# A nanobody at the nucleotide cleft of adenylate kinase

One target arginine stood out at this site, its charged tip and long stem both engaged by the starting nanobody. It belonged to adenylate kinase from Nocardioides sp., an enzyme that transfers phosphate between adenine nucleotides.

The target: MRLIIMGPPGAGKGTQAKYIAEHFKIPAISTGDIFRANVTEGTPLGVEAKRYMDAGEYVPDEVTNRMVRNRIDEPDAVGGFLLDGYPRTVAQVEELDGMIRFTGHRLDAVVCLTVDQDEIVGRLLQRAQVEGRADDTEDVIRRRQDLYLEQTAPLIEIYKQRDLVHEVDGIGEVDEVTARIFQALDVIPES

The starting nanobody: QLQLVETGGGLVKPGGSLRLSCVVSGFSVILYEMAWVRQAPGKELEWVSSIELFYGIIYYEDSVKGRFTISTDNAKNTLYLQMSSLKPEDTAVYYCAREADYDDGGDYDHWGQGTQVTVSS

This is the structural model for those sequences.
Amino acid sequence: MRLIIMGPPGAGKGTQAKYIAEHFKIPAISTGDIFRANVTEGTPLGVEAKRYMDAGEYVPDEVTNRMVRNRIDEPDAVGGFLLDGYPRTVAQVEELDGMIRFTGHRLDAVVCLTVDQDEIVGRLLQRAQVEGRADDTEDVIRRRQDLYLEQTAPLIEIYKQRDLVHEVDGIGEVDEVTARIFQALDVIPES
Amino acid sequence: QLQLVETGGGLVKPGGSLRLSCVVSGFSVILYEMAWVRQAPGKELEWVSSIELFYGIIYYEDSVKGRFTISTDNAKNTLYLQMSSLKPEDTAVYYCAREADYDDGGDYDHWGQGTQVTVSS
Repeated sequence: MRLIIMGPPGAGKGTQAKYIAEHFKIPAISTGDIFRANVTEGTPLGVEAKRYMDAGEYVPDEVTNRMVRNRIDEPDAVGGFLLDGYPRTVAQVEELDGMIRFTGHRLDAVVCLTVDQDEIVGRLLQRAQVEGRADDTEDVIRRRQDLYLEQTAPLIEIYKQRDLVHEVDGIGEVDEVTARIFQALDVIPES
Repeated sequence: QLQLVETGGGLVKPGGSLRLSCVVSGFSVILYEMAWVRQAPGKELEWVSSIELFYGIIYYEDSVKGRFTISTDNAKNTLYLQMSSLKPEDTAVYYCAREADYDDGGDYDHWGQGTQVTVSS
């Protein structure tokens, strides 16, 4: 299975990604982690990315795409993967398609966790209280969710037009949400 | 041990400029989402700007767009907020913050102590 997971910050994506990865026996791959690993390990791509960031510049898509390509070509990912945080642009959607098609496969699904904003805010404010952080961060939390949704809307539309999107209600207990995800994914023919 | 230390606040007249600095230790500022968040007297925390340099993403709150610029200097492991055309409503304590490292990172869990910015004639 070759999957993408999407959802606003605080929707529980990380927890669900773990269970999806275990279920399908595929790596859960975060692009943030790919970046951090390449930079801290000093790989050729990490050194190149660091040059841009040291200059206060964005990392070009070409560098980002190569890091993702290298990661999904690793032995543990040859049988499939779950991507989080990539693609983030329309150009990266097309690039990912090319990476997967080169191996004779296709993207199998895009899991979109949908959670009411008020529910996410409630979860994060409760976590902040348990951890002793300030509980007056509601506006900050809401703003981050809005920005994420605005950024990802065009990507979701492309994948919807390809009939790849599975919108899953993220409200409920972890096991209930996981069951909904597996119900959507277990009927998909392997590529 | 993670530390975020803000400096550069002060008293400034309307229309003036300040540059806030957040010196970070214990992690690399360019590898995480970093943010500036402010709290005006008697108000809740208000997100101002954030930067995700590795995704090429910068955001600004609407009231500061065109007046504030967020940036990083990786050699100094420092986050900046360049503020210009300052207004009395910009008066606040300004905090530097880093995204949570757990789950899907829905909030900020590392904060500095803040630096006071006061805009008055």

That arginine, Arg144, met the binder's Glu33, Gly106 and Tyr108, numbering sequentially along each chain. The binder's CDR2 loop lay near target Arg88, and CDR3 reached the glycine-rich phosphate-binding loop. Nothing was measured in a lab: every structure and every effect was computed. Each mutant was built on the best design so far, the baseline, and compared with it.

## Leu53 to Pro, Tyr55 to Phe

Binder Leu53 rested against target Met53 and Tyr58, while binder Tyr55 hydrogen-bonded to target Thr31 and touched Arg88. The mutant was flagged as probably indistinguishable from the baseline, which stayed.

The proline only grazed target Tyr58. The phenylalanine lost the hydrogen bond but added target Thr64, Tyr86 and Gln92 to its neighbours, so gains may have offset losses.

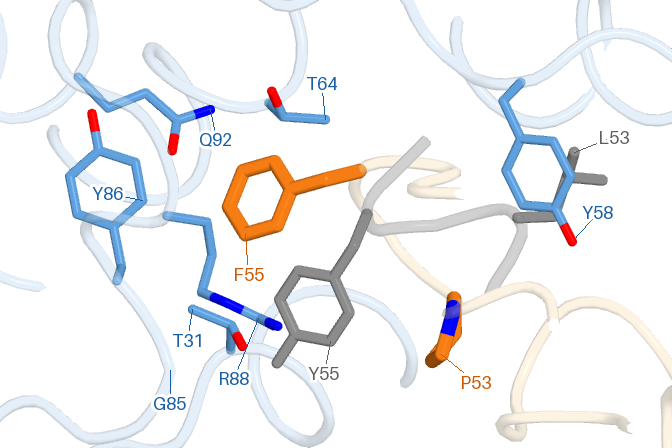
Tyr55 to Phe and Leu53 to Pro, with old side chains gray, new ones orange, and target residues, including Thr31, Tyr58 and Arg88, blue. These views use one predicted model apiece and draw its polar contacts as dashes; the text counts only contacts that most of the models share.

## Ile57 to Trp, Tyr59 to Met, Gly106 to Val

Binder Ile57 scarcely reached the target, Tyr59 met target Leu147 and Gln151, and Gly106's backbone bonded to target Arg144. For this mutant, predicted binding deteriorated, and it was dropped.

The pose shifted. Tryptophan lay against target Gln151, methionine kept Leu147 but lost the Gln151 hydrogen bond, and valine touched Arg144 without the backbone bond. Added bulk may have displaced these polar contacts.

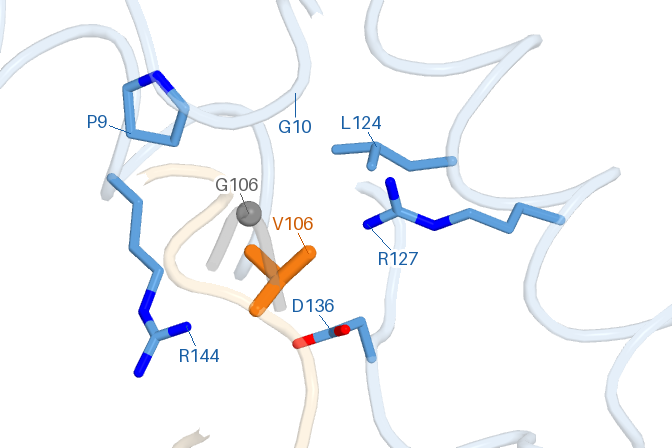
Gly106 to Val, near target Leu124, Asp136 and Arg144.

## Ala100 to Asp, Asp107 to Leu

Binder Ala100 had no lasting partner, while Asp107 touched target Leu124 and formed a salt bridge with Arg133. Introducing the pair was predicted to raise binding, and both changes were kept.

The new aspartate also went unpartnered, but the leucine settled against target Ile141. A hydrophobic side chain plausibly suited that helix surface, though neither change was tested alone.

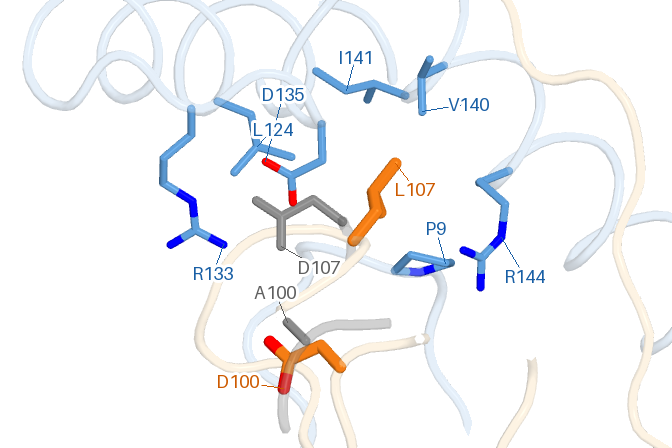
Asp107 to Leu and Ala100 to Asp, with target Leu124, Arg133 and Ile141.

## Ile57 to Asn, Tyr102 to Asn

Binder Ile57 brushed target Arg88 and Gln151, and Tyr102 now held no stable contact. Predicted binding came out about level, so the baseline stood.

Neither asparagine engaged the target more than its predecessor had, which probably explained the indifference.

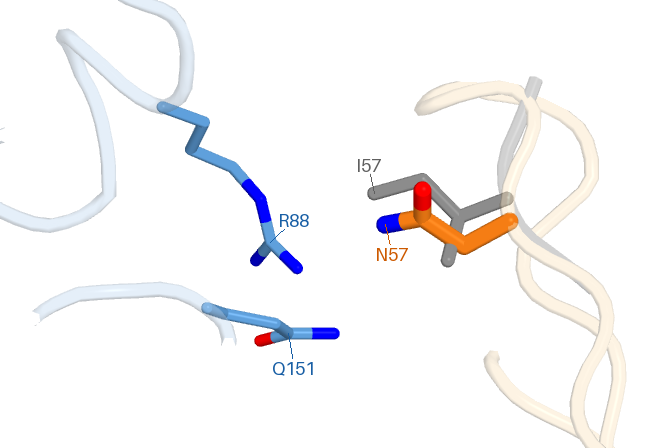
Ile57 to Asn, beside target Arg88 and Gln151.

## Ile57 to Glu, Glu99 to Asp

Binder Ile57 still hovered by target Arg88, and binder Glu99 paired with target Arg144. For this mutant, computed binding improved, and it became the baseline.

The shorter aspartate preserved its salt bridge, while the new glutamate formed one with target Arg88. Since neutral asparagine had made little apparent difference, charge at position 57 was the likelier explanation, although the aspartate could have contributed.

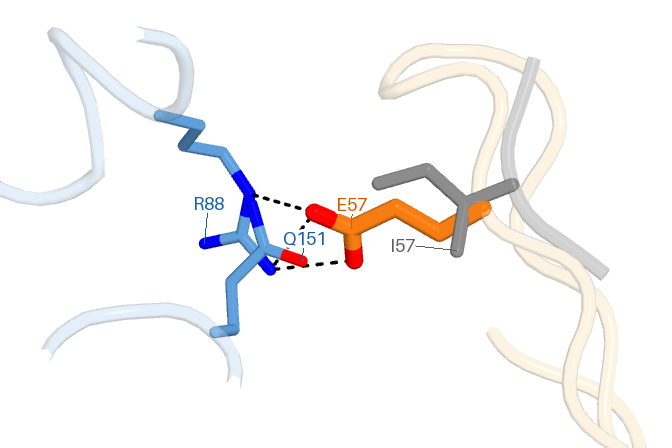
Ile57 to Glu, beside target Arg88 and Gln151.

## Phe54 to Arg, Tyr55 to Phe

Binder Phe54 sat among target Thr31, Phe35 and Thr64, and binder Tyr55 hydrogen-bonded to target Thr31 and Gly32. The prediction put this mutant roughly on a par with the baseline, and it was set aside.

The arginine bonded to target Gly32's backbone but approached the like-charged Arg36. The new phenylalanine leaned on target Thr31, Phe35 and Arg88. The neighbours seemed to have traded polar and packing roles.

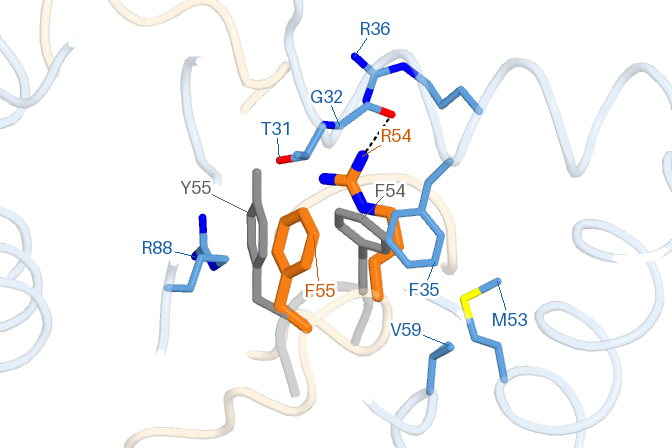
Phe54 to Arg and Tyr55 to Phe, with target Gly32, Phe35, Arg36 and Arg88.

## Leu53 to Phe, Tyr102 to Gln, Tyr108 to Asp

Binder Leu53 touched target Met53 and Tyr58. Binder Tyr102 now bonded to target Arg36, and Tyr108 covered target Val140 and Arg144. Introducing these changes was expected to lower binding sharply, and none was kept.

The phenylalanine made only glancing contact, and the other new residues found no steady partner. The pose moved, pulling binder Trp47 off its target helix. Losing the Tyr108 ring was a plausible cause, but it was not isolated.

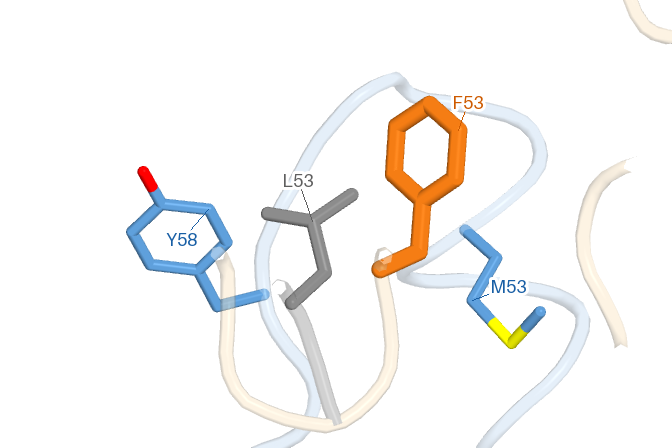
Leu53 to Phe, with target Met53 and Tyr58.

## Phe54 to Tyr, Asp104 to Thr, Gly106 to Met

Binder Phe54 lay by target Thr31, Phe35 and Thr64, Asp104 touched target Gly12, and Gly106 bonded to target Arg144. For this mutant, modelled binding persisted essentially unchanged, and so did the baseline.

Tyrosine retained target Phe35, threonine's backbone bonded to target Arg127, and methionine gave up the Arg144 bond. The new contacts perhaps compensated for the old.

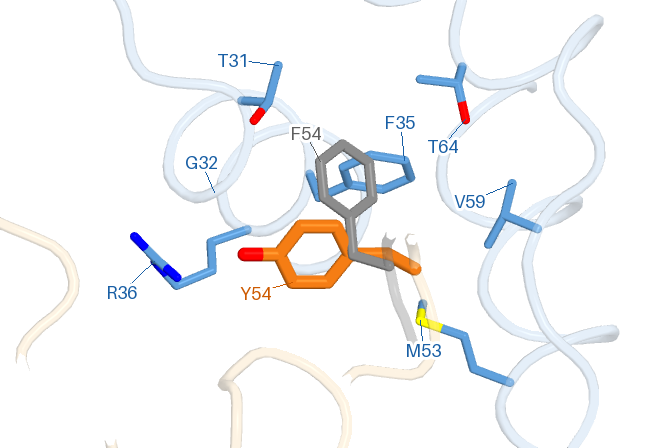
Phe54 to Tyr, among target Thr31, Gly32, Phe35 and Thr64.

## Tyr55 to Phe, Gly105 to Thr

Binder Tyr55 bonded to target Thr31 and Gly32, and binder Gly105 shared a backbone hydrogen bond with target Gly10. Introducing both changes raised predicted binding greatly, and they were carried forward.

Yet those hydrogen bonds vanished. Phenylalanine rested on target Thr31 and Arg88, threonine skimmed target Gly10 and Leu124, and binder Phe54 gained target Met53 and Met67. The contacts did not readily explain so large a gain. Tyr55 to Phe had appeared in neutral mutants before, so the threonine or the combination may have mattered.

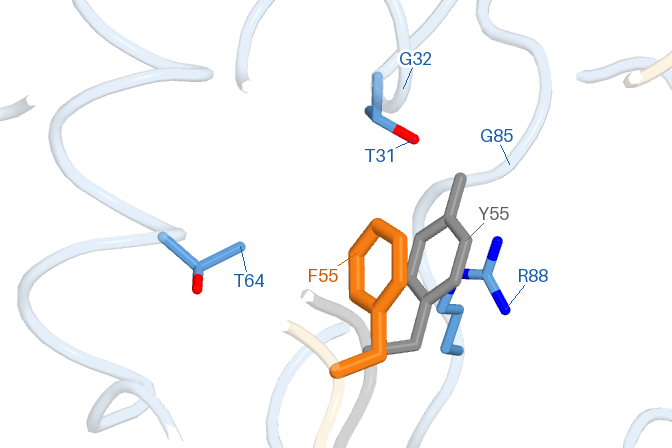
Tyr55 to Phe, with target Thr31, Gly32 and Arg88.

## Leu53 to Arg, Phe54 to Arg, Tyr102 to Ser

Binder Leu53 and Phe54 covered a largely hydrophobic patch including target Phe35, Met53 and Tyr58, while binder Tyr102 now bonded to target Asp33. This mutant was flagged as slightly tighter in the prediction, and it became the baseline.

The arginines bonded to the backbones of target Gly56 and Gly32, respectively, while still touching Met53 and Phe35. Serine had no steady partner. Arginine's long stem and polar tip may have suited this surface, with repulsion from target Arg36 perhaps limiting the benefit.

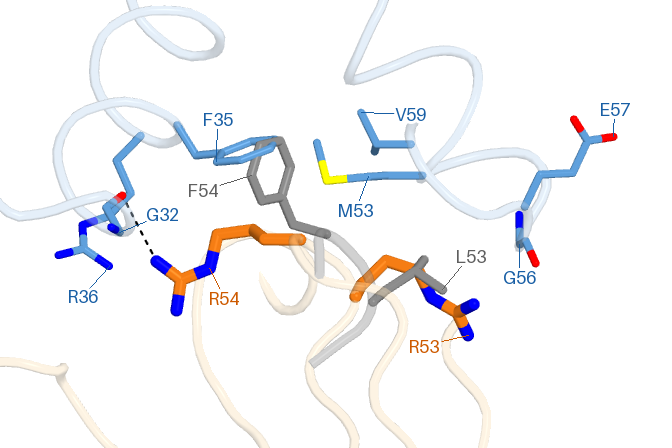
Phe54 to Arg and Leu53 to Arg, with target Gly32, Arg36, Met53 and Gly56.

## Asp104 to His, Tyr108 to Glu

Binder Asp104 bonded to the backbone of target Gly14 and Thr15, much as a phosphate might. Binder Tyr108 lay across target Val140 and Arg144. For this mutant, predicted binding deteriorated severely, and it was discarded.

No reliable pose emerged, so new contacts could not be read. Losing the acid, the ring or both could have been responsible.

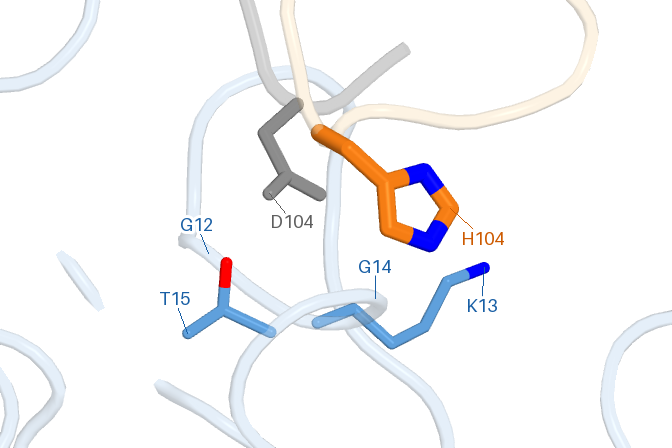
Asp104 to His, with target Gly12, Lys13, Gly14 and Thr15.

## Arg53 to Glu, Thr105 to Gly

Binder Arg53 held target Met53 and Gly56, while binder Thr105 only brushed target Gly10 and Leu124. Introducing these changes lowered predicted binding, so the baseline remained.

Glutamate lost the backbone bond and sat loosely near the target's acidic Glu57. Glycine made only faint contacts. Charge repulsion or a floppier CDR3 might have accounted for the decline.

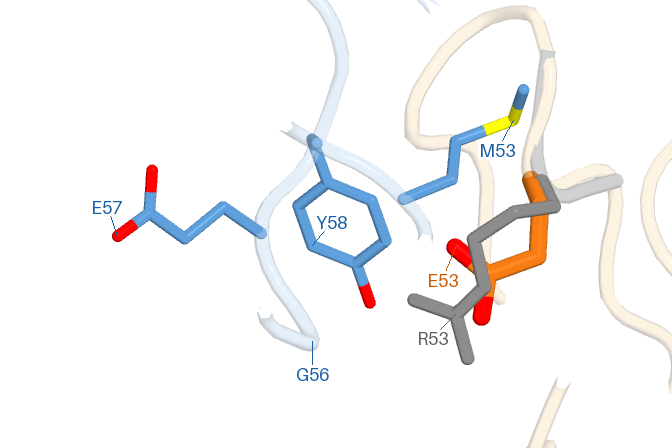
Arg53 to Glu, with target Met53, Gly56 and Glu57.

## Ile30 to Phe, Phe55 to Ser

Binder Ile30 touched target Met53, and binder Phe55 nestled among target Thr31, Phe35 and Arg88. The mutant was predicted to be far looser than the baseline and was rejected.

The new ring reached further, to target Val39 and Lys50, but serine hardly met Arg88, and binder Glu33 lost its bridge to target Arg144. Emptying the space at position 55 seemed the likelier cause.

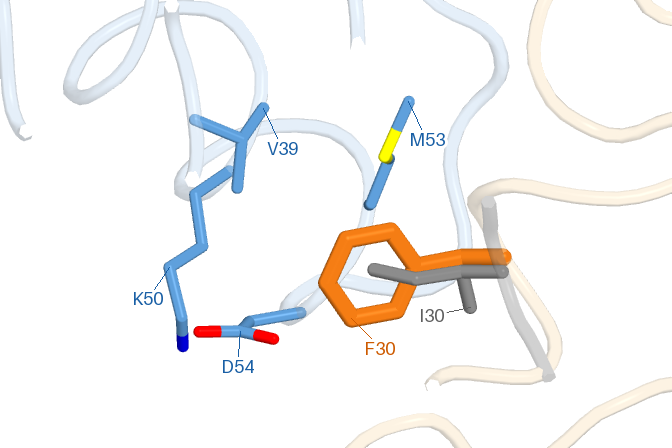
Ile30 to Phe, with target Val39, Lys50 and Met53.

## Arg53 to Thr, Asp104 to Ser, Tyr108 to Asp

These binder residues had hydrogen-bonded to target Gly56, the phosphate-binding loop and Arg144, respectively. For this mutant, computed binding fell steeply, and the baseline was retained.

The pose was too uncertain to interpret. Asp104 had been replaced once without evident cost, so suspicion fell more on losing Tyr108.

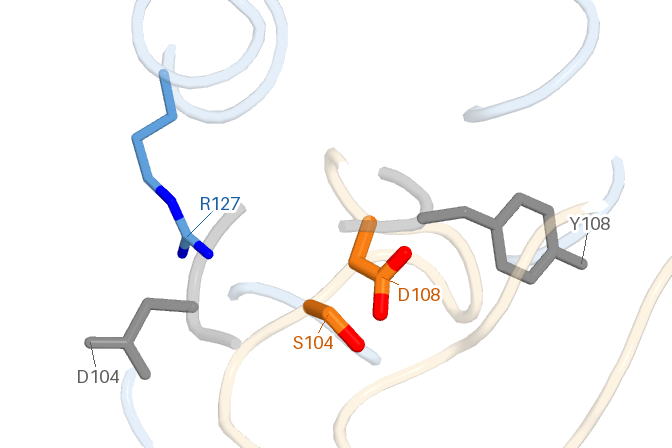
Asp104 to Ser and Tyr108 to Asp, with the old binder laid onto the new pose and target Arg127 drawn.

## What the predictions favored

The best design was the mutant that added Leu53 to Arg, Phe54 to Arg and Tyr102 to Ser. It also carried Phe55, Glu57, Asp99, Asp100, Thr105 and Leu107. Its modelled interface was confident, and its predicted binding far exceeded the start's.

Its sequence: QLQLVETGGGLVKPGGSLRLSCVVSGFSVILYEMAWVRQAPGKELEWVSSIERRFGEIYYEDSVKGRFTISTDNAKNTLYLQMSSLKPEDTAVYYCARDDDSDDTGLYDHWGQGTQVTVSS

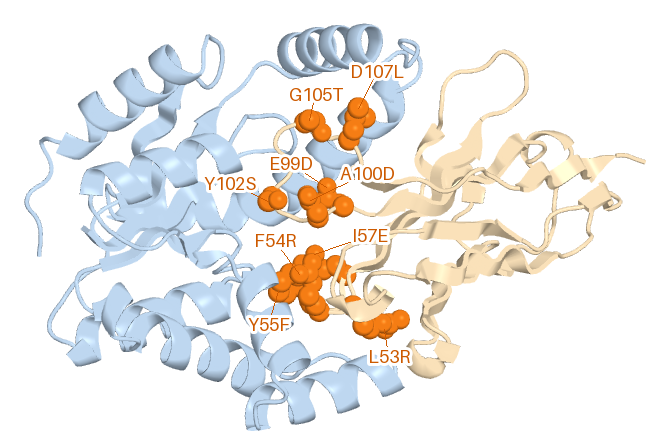
The final complex, with the target pale blue, the binder pale orange and the changed side chains as orange spheres.

The predictions favored binder acids facing target arginines: Glu33 and Asp99 at Arg144, Glu57 at Arg88, and Asp101 at Arg36. Binder Asp104 occupied the phosphate-binding loop, though it appeared more replaceable.

They also favored hydrophobic cover, from binder Val37, Trp47, Leu107 and Tyr108, over the target helix bearing Val140 and Arg144. In CDR2, they preferred a ring at 55 and accepted long side chains at 53 and 54 that could both pack and reach the target backbone. In CDR3, threonine at 105 accompanied the largest gain despite little contact.

The changes to avoid, each seen only alongside others, were an acid at binder position 108 or 53, a small polar residue at 55, and the combination of Trp57, Met59 and Val106.